# Designing a nanobody against a Bacillota carbohydrate-binding domain-containing protein

Target protein: MKITGGTYNVGSTLDAFEANDSISISDGSFNITTNKDGFHCENDEAEGTITITGGTFTINGASDGIQVCALLQIDGGDFNITAAEGLEATYILINDGNITINASDDGINASTKTNAYETAIEINGGYLNVAVGQGDTDALDANGSIYVNGGTINVTAQMSSFDYDGKAEFNGGTIIINGQEVTEIPQSMMGGGMRGGMGGGRRGY

Starting nanobody, numbered sequentially: EVQLVESGGGVVQPGGSLRLSCVASRIDLSLSSTAWYRQTPGNQRDWLATIIRSGSTSYADSVKGRFTVSRDNAKNTVYLQMNSLRPEDTALYYCRDLGGQYWGQGTLVTVSS

Folding the sequences together gives this model.
């Protein structure tokens, strides 16, 4: 599926945009209300990709804002996503864009769906504003690694801002958690999803 | 400072092949993702291919099966092998270091009969 422009107003009980192979978007205005996914690519091979280089996206009510098996690549665009999960893929690559996510579960979720890619979140640029609901939710969640090389990542999360099973690398950019700029990606306390409700503040370490 | 230098562009007939190189200095391309883009006059840059830091590759539908991105870590170089070239592949080709948001100056590819 290739979209190079246009205006799309979609109300659906199913995925608003779905492809079996891949989705490529370079421009367009998308106003989506759905009960499932805003954009969904079902292909679990290396070519199972969604690539967005531009456009304006408003996604409401979704289960996943954008779901893809292998690679989600965002090189630009303006995103306003209200969903249970904002972005989900095996490898999530964000190079630029203005991305606002209000998630009732995970904001950005790298979850293993294929072995064609490592499971990771890589952020190289852009402005990310990720707010998650109360409870056992993560703003950035990786069943693998998180790499931050640039951009501005503004997180609002009561319980967990970052959760990862692999490496966390902070090589550049700005990370703000609940209004406080940080100098490192927070350490994962338990490895895997048990952060909400764990005892009080950190004891150093 | 940081430089990305593309080379290997030129004039080729339809059905021909070219190999583009992107040589980096003062950054290590193996530590981040690299992508190739192209641009025709009056248009935005179109994404073509990505190689992530672990070596997995992804392609735009317009070039899938014809173009191959690869990396030589020892030479700090990313390549774009372009086969079965078409007139619509005529463009200025850029490499981009995604980790640092650096662009090369571009190399011109012209496909004409």
């Amino acid at each position: 599926m290739k979209i190079t422009g246009g205006t799309y107003n979609v109300g659906s009980t199913l995925d608003a945009f779905e492809a079996n192979d891949s989705i490529s978007i370079s421009d367009g205005s998308f106003n989506i209300t759905t009960n499932k996914d805003g954009f969904h690519c079902e292909n679990d091979e290396a070519e199972g990709t969604i690539t967005i280089t531009g456009g304006t996206f408003t996604i409401n009510g979704a289960s996943d804002g954008i779901q893809v098996c292998a690679l989600l690549q965002i090189d630009g665009g303006d995103f306003n996503i209200t969903a249970a999960e904002g972005l989900e893929a095996t490898y999530i690559l964000i190079n630029d864009g203005n991305i606002t996510i209000n998630a009732s579960d995970d904001g950005i979720n790298a979850s293993t769906k294929t072995n064609a890619y490592e499971t990771a979140i890589e952020i190289n640029g852009g402005y990310l504003n990720v707010a998650v609901g109360q409870g056992d939710t993560d703003a950035l969640d990786a069943n693998g690694s998180i790499y931050v090389n640039g951009g501005t990542i503004n997180v609002t999360a009561q319980m967990s801002s970052f959760d990862y099973d692999g490496k966390a690398e902070f090589n550049g950019g700005t990370i703000i958690i609940n209004g406080q700029e940080v100098t490192e990606i927070p350490q994962s306390m338990m490895g895997g999803g048990m952060r909400g409700g764990m005892g009080g503040g950190r004891r150093g370490y | 400072e940081v430089q990305l230098v593309e080379s290997g562009g030129g004039v080729v007939q339809p059905g021909g092949s070219l190999r583009l190189s992107c040589v980096a200095s003062r950054i290590d391309l193996s530590l981040s993702s690299t992508a190739w883009y192209r641009q025709t006059p009056g248009n935005q840059r179109d994404w073509l291919a990505t190689i992530i830091r672990s070596g997995s590759t992804s392609y735009a539908d317009s070039v899938k099966g014809r173009f191959t991105v690869s990396r030589d870590n020892a030479k700090n170089t990313v390549y774009l092998q372009m086969n079965s070239l078409r007139p619509e592949d005529t463009a200025l080709y850029y490499c981009r270091d995604l980790g640092g948001q650096y662009w090369g100056q571009g190399t011109l590819v012209t496909v004409s009969s």

All structures and binding outcomes here are computed predictions, with no affinity measurements behind them.

## Round 1

The nanobody received p.Ser33Ile/p.Arg53Phe/p.Arg96Ser/p.Gly99Leu. Ser33 had hydrogen-bonded to target Glu122, while Arg53 lay against target Tyr147 and formed a salt bridge with Glu169; the other two only grazed the target.

The variant was a far poorer predicted binder, with no reliable pose. Losing both polar partners of the glutamates may have contributed.

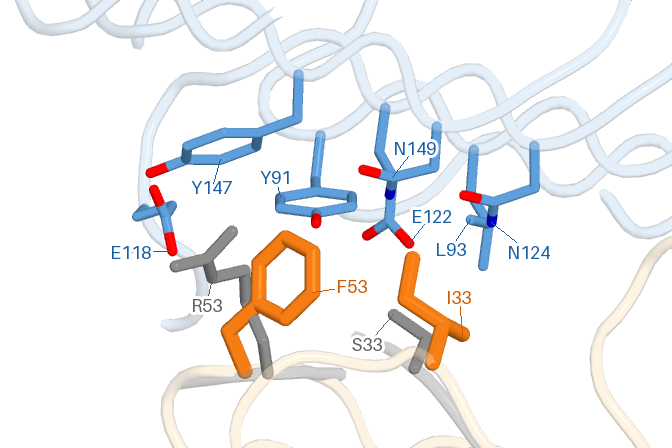
Mutations p.Arg53Phe/p.Ser33Ile overlaid on the starting pose near target Glu122 and Tyr147, with old side chains gray, new ones orange and target residues blue. In every panel, a dashed line is a polar contact in that particular model; the text counts only contacts that most of the models share.

## Round 2

Next came p.Ser32Arg/p.Arg53Asn/p.Ser58Gly/p.Leu98Thr. Besides Arg53, only Leu98 had made substantial contact, resting against target Asn95.

This too was a far poorer predicted binder and could not be placed confidently. Asparagine cannot form the salt bridge, one possible cause among four changes.

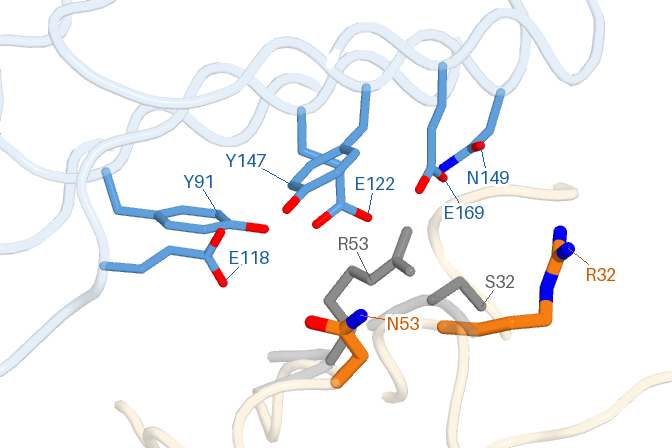
Mutations p.Arg53Asn/p.Ser32Arg overlaid on the starting pose near target Tyr147 and Glu169.

## Round 3

In p.Leu31Arg/p.Ser32Ala/p.Ile52Leu/p.Leu98Tyr, the first two sites had lacked steady contacts. Ile52 had leaned on target Tyr91 and Tyr117, and Leu98 on target Asn95.

A far better predicted binder emerged, and all four mutations entered the incumbent, the best design so far. The pose shifted, with Tyr98 hydrogen-bonding to target Gln73 and lying against Asn95 and Asn124. Leu52 kept both tyrosine contacts, Arg31 and Ala32 brushed the surface, and Ser33 gained a backbone hydrogen bond to target Glu122. Tyrosine's ring and hydroxyl plausibly suited the amide-rich patch, though its contribution was not isolated here.

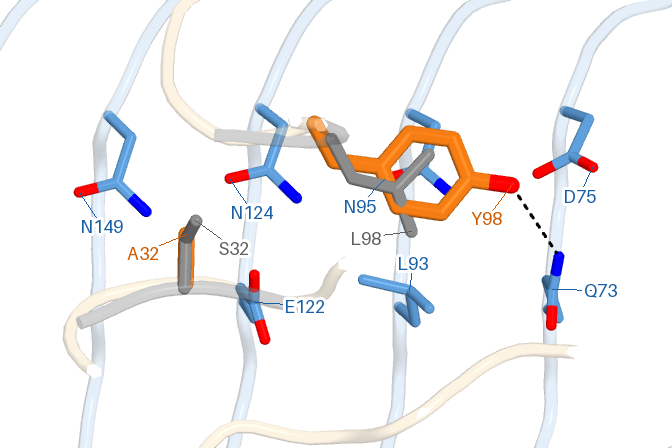
Mutations p.Leu98Tyr/p.Ser32Ala beside target Gln73, Asn95 and Asn124.

## Round 4

Alone, p.Tyr98Met replaced the CDR3 residue that touched target Gln73, Asn95 and Asn124.

The result was a far poorer predicted binder in a different pose. Met98 lay against target Leu71, Tyr91 and Tyr117, bonding to Gln73 through its backbone. A flexible, nonpolar chain apparently could not do tyrosine's job.

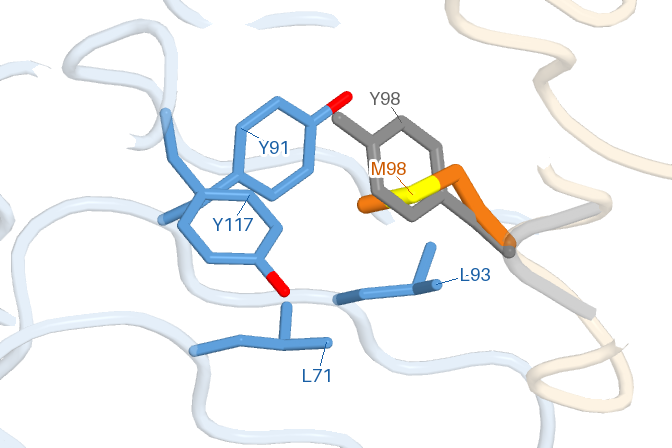
Mutation p.Tyr98Met near target Leu71, Tyr91 and Tyr117, with the old binder superposed on the new pose.

## Round 5

The set p.Leu52Asp/p.Ser56Gly/p.Tyr98Trp/p.Gly99Arg altered the contacts of Leu52 and Tyr98 and the peripheral Gly99. It also replaced Ser56, which had touched target Tyr117 and hydrogen-bonded to the Ala116 backbone.

No dependable pose was found for this far poorer predicted binder. Burying aspartate against aromatic rings may have been costly, as may losing two hydroxyls.

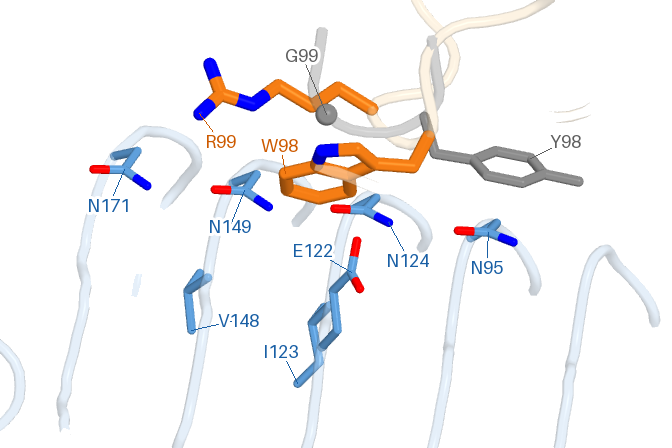
Mutations p.Tyr98Trp/p.Gly99Arg overlaid on the incumbent's pose near target Asn95, Asn124 and Asn149.

## Round 6

The single mutation p.Leu52Thr changed the CDR2 side chain resting on target Tyr91 and Tyr117.

It gave a better predicted binder, which became the incumbent. Thr52 touched the same tyrosines, so the contacts did not explain the gain. Perhaps its smaller side chain fitted more easily while still offering the rings a methyl group.

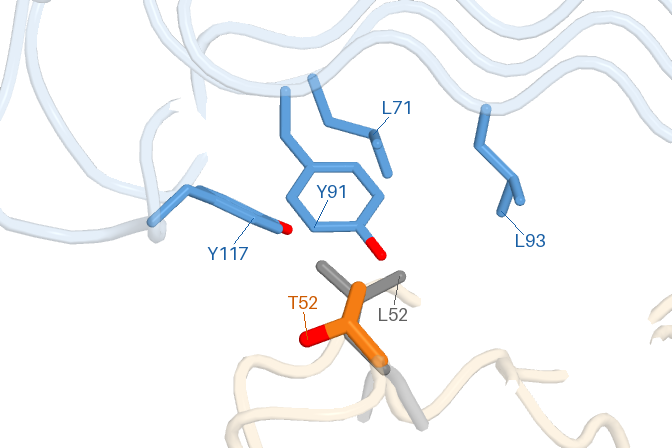
Mutation p.Leu52Thr beside target Tyr91 and Tyr117.

## Round 7

This round combined p.Ser33Phe/p.Arg53His/p.Ser54Pro/p.Gly99Phe. Ser33 had touched target Leu93 and bonded twice to Glu122. Arg53 had contacted target Glu122, Tyr147 and Glu169, near the like-charged Lys167; Ser54 and Gly99 were marginal.

The combination was a far poorer predicted binder without a trustworthy pose. As in round 1, both glutamate partners were replaced, a likely but unproven cause.

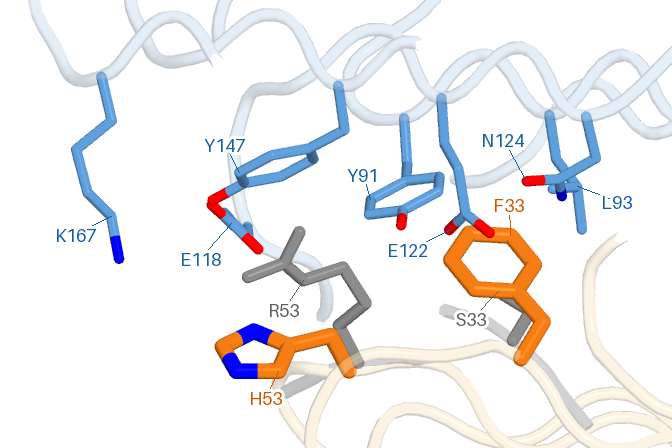
Mutations p.Ser33Phe/p.Arg53His overlaid on the incumbent's pose near target Leu93, Glu122 and Tyr147.

## Round 8

With p.Ser33Ile/p.Thr52Asn/p.Ser58Leu/p.Tyr98Pro, the nanobody changed its partners for target Glu122, the tyrosine pair and Gln73, plus the lightly engaged Ser58.

It became a far poorer predicted binder and docked differently. Ile33, Leu58 and Pro98 all touched target Tyr117, while Asn52 hydrogen-bonded to target Glu118. Removing the hydroxyls at 33 and 98 may have released the earlier pose.

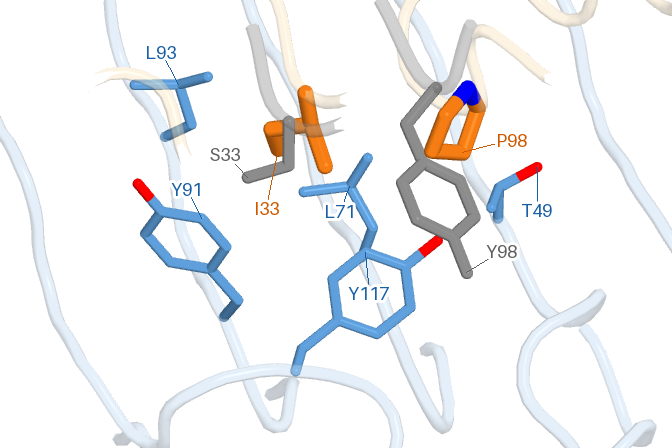
Mutations p.Ser33Ile/p.Tyr98Pro near target Leu71, Tyr91 and Tyr117, with the old binder superposed on the new pose.

## Round 9

Mutation p.Ser56Leu replaced the serine that had bonded to the target's Ala116 backbone and touched Tyr117.

This one change made a far poorer predicted binder. Leu56 reached target Leu71, Tyr91 and Tyr117, and Ser58 gained a hydrogen bond to target Gln73. However, Thr52 and Thr57 lost their hold on Tyr117, and Tyr98 its bond to Gln73. Added hydrophobic contact apparently could not repay that disruption.

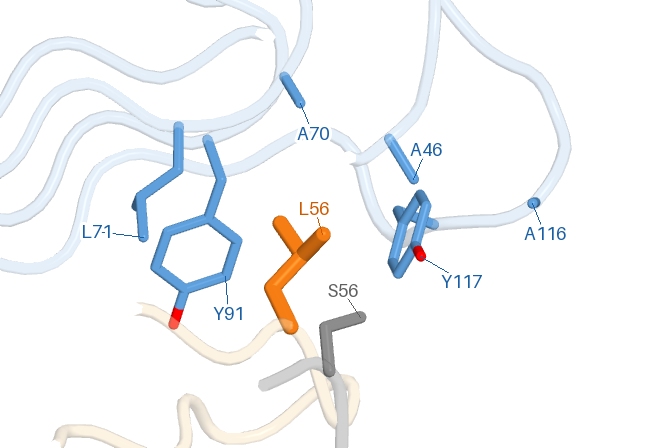
Mutation p.Ser56Leu among target Leu71, Tyr91, Ala116 and Tyr117.

## Round 10

Ser58 had only skimmed target Thr49, Leu71 and Tyr117 before p.Ser58Arg.

The mutant was a far poorer predicted binder. Arg58 hydrogen-bonded to target Thr49 and Thr51, but three nanobody contacts vanished: Tyr37 with Asp75, Trp47 with Thr51, and Thr57 with Tyr117. The long side chain probably displaced its neighbours.

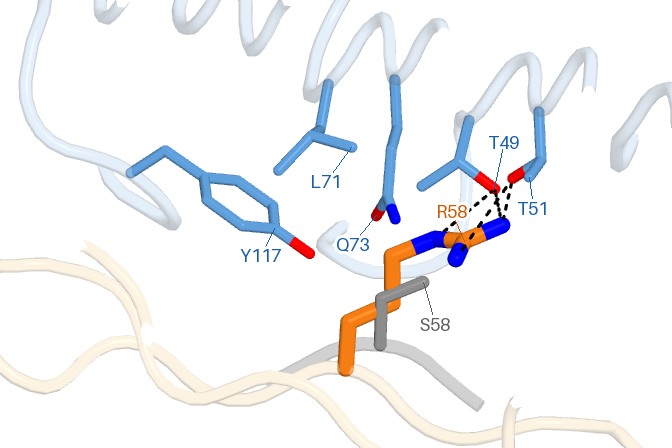
Mutation p.Ser58Arg beside target Thr49 and Thr51.

## Round 11

In p.Thr52Ile/p.Arg53Gly/p.Ser58Ala/p.Gly99Asp, the main contacts involved were Thr52 on the target's tyrosine pair and Arg53 on its Glu122, Tyr147 and Glu169.

The design was a far poorer predicted binder with an uncertain placement. Since the starting design had docked with Ile52, losing arginine seemed the stronger suspect.

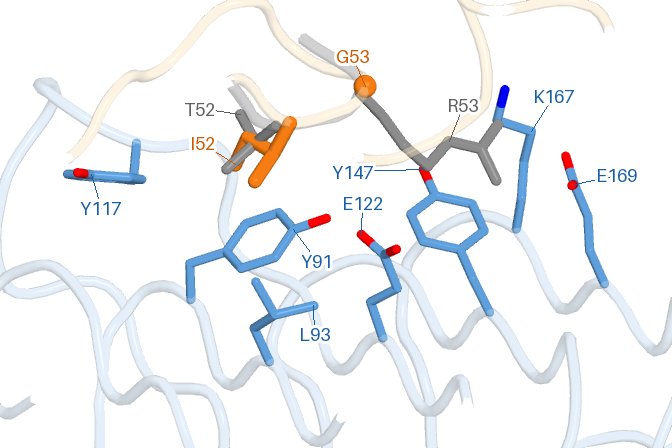
Mutations p.Arg53Gly/p.Thr52Ile overlaid on the incumbent's pose near target Tyr91, Tyr147 and Glu169.

## Round 12

Mutation p.Tyr98Ile revisited the contact with target Gln73, Asn95 and Asn124.

A far poorer predicted binder resulted, with Ile98 against target Leu93 in another pose. Like methionine, isoleucine lacks both ring and hydroxyl, suggesting that hydrophobicity alone was insufficient.

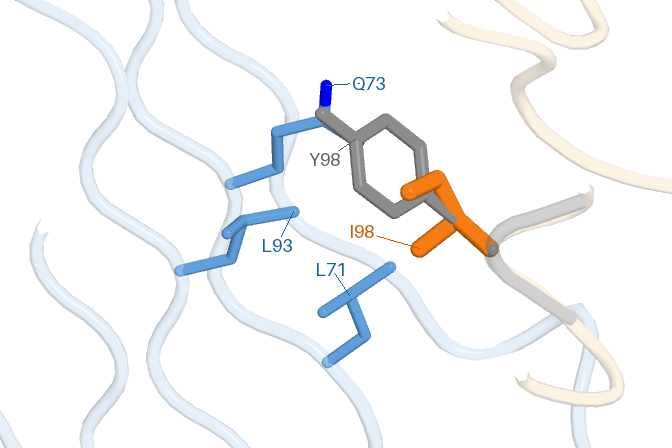
Mutation p.Tyr98Ile near target Leu93 and Gln73, with the old binder superposed on the new pose.

## Round 13

The set p.Thr50Ser/p.Ser54Arg/p.Ser58Thr/p.Tyr98Phe altered two marginal serines along with Thr50 and Tyr98, both hydrogen-bonded to target Gln73.

It produced a far poorer predicted binder and no convincing pose. Phenylalanine lacks only tyrosine's hydroxyl, hinting that this group mattered, but the other mutations clouded the comparison.

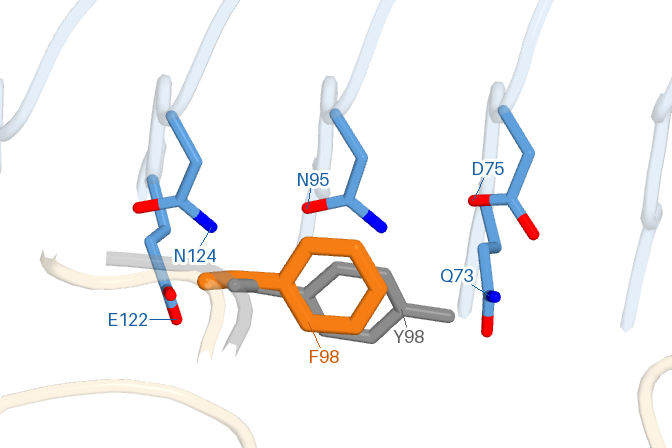
Mutation p.Tyr98Phe overlaid on the incumbent's pose near target Gln73, Asn95 and Asn124.

## Round 14

Four serines changed in p.Ser33Glu/p.Ser54Leu/p.Ser56Arg/p.Ser58Gly. Ser33 had bonded to target Glu122 and Ser56 to target Ala116, while the others made glancing contact.

This far poorer predicted binder had no secure pose. Glu33 may have repelled target Glu122, and Arg56 may have crowded its site.

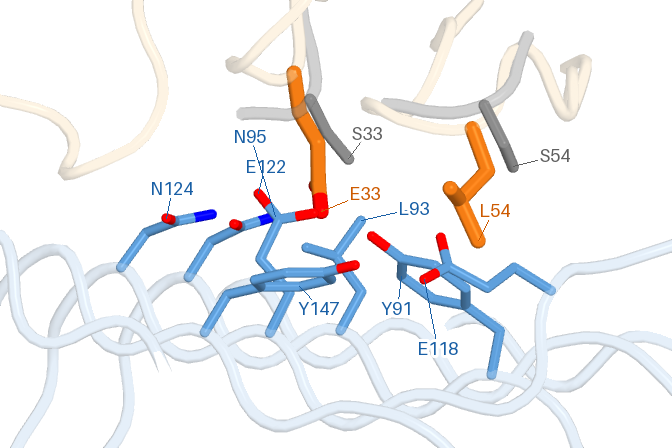
Mutations p.Ser33Glu/p.Ser54Leu overlaid on the incumbent's pose near target Glu118 and Glu122.

## Round 15

Mutation p.Ser56Val changed the serine beside target Ala116 and Tyr117.

Valine made a far poorer predicted binder. It still touched Tyr117 but formed no bond to Ala116, and the nanobody's Thr57 and Tyr98 lost their hydrogen bonds, as in round 9. Serine's small size and hydroxyl probably supported that network.

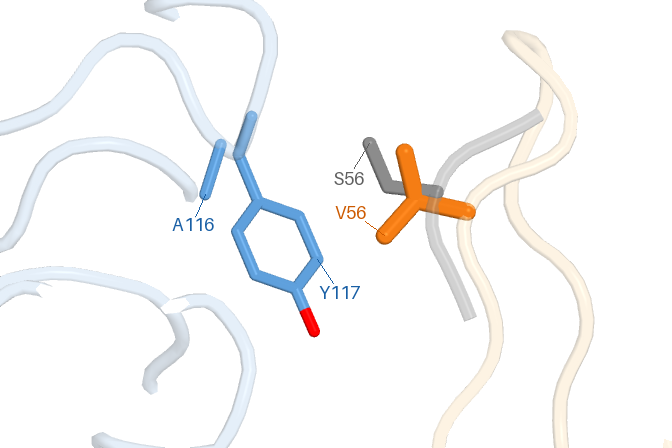
Mutation p.Ser56Val beside target Ala116 and Tyr117.

## What this target wants

The best design came from round 6 and carried p.Leu31Arg/p.Ser32Ala/p.Ile52Thr/p.Leu98Tyr. It was a far better predicted binder than the start, with a confidently modelled interface.

Final sequence: EVQLVESGGGVVQPGGSLRLSCVASRIDLSRASTAWYRQTPGNQRDWLATITRSGSTSYADSVKGRFTVSRDNAKNTVYLQMNSLRPEDTALYYCRDYGGQYWGQGTLVTVSS

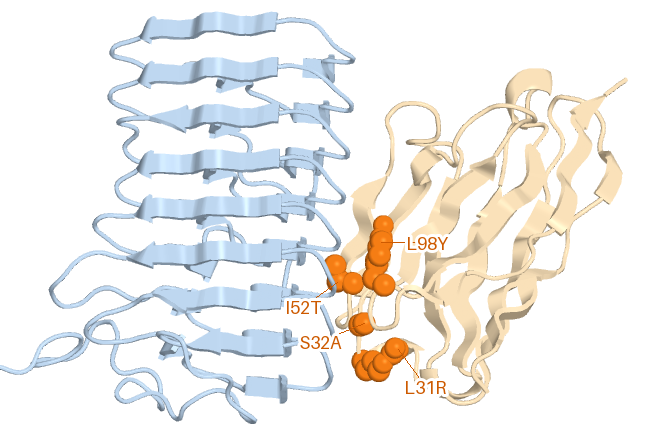
The final complex, with the target pale blue, the binder pale orange and side chains differing from the start as orange spheres.

The predictions favor tyrosine at binder position 98, facing target Gln73, Asn95 and Asn124; compact threonine at 52, against target Tyr91 and Tyr117; and serine at 56, bonding to the target's Ala116 backbone. They also favor keeping Ser33 and Arg53 opposite target Glu122 and Glu169, although neither was changed alone.

Further modelled support came from binder Tyr37 on target Asp75, Trp47 and Thr50 on Gln73, Thr57 on Tyr117, and Gln101 on the Asn95 and Asn124 backbone.

The predictions disfavor aliphatic side chains at binder positions 56 and 98, arginine at 58, and more generally new contacts that come at the expense of the existing hydrogen bonds.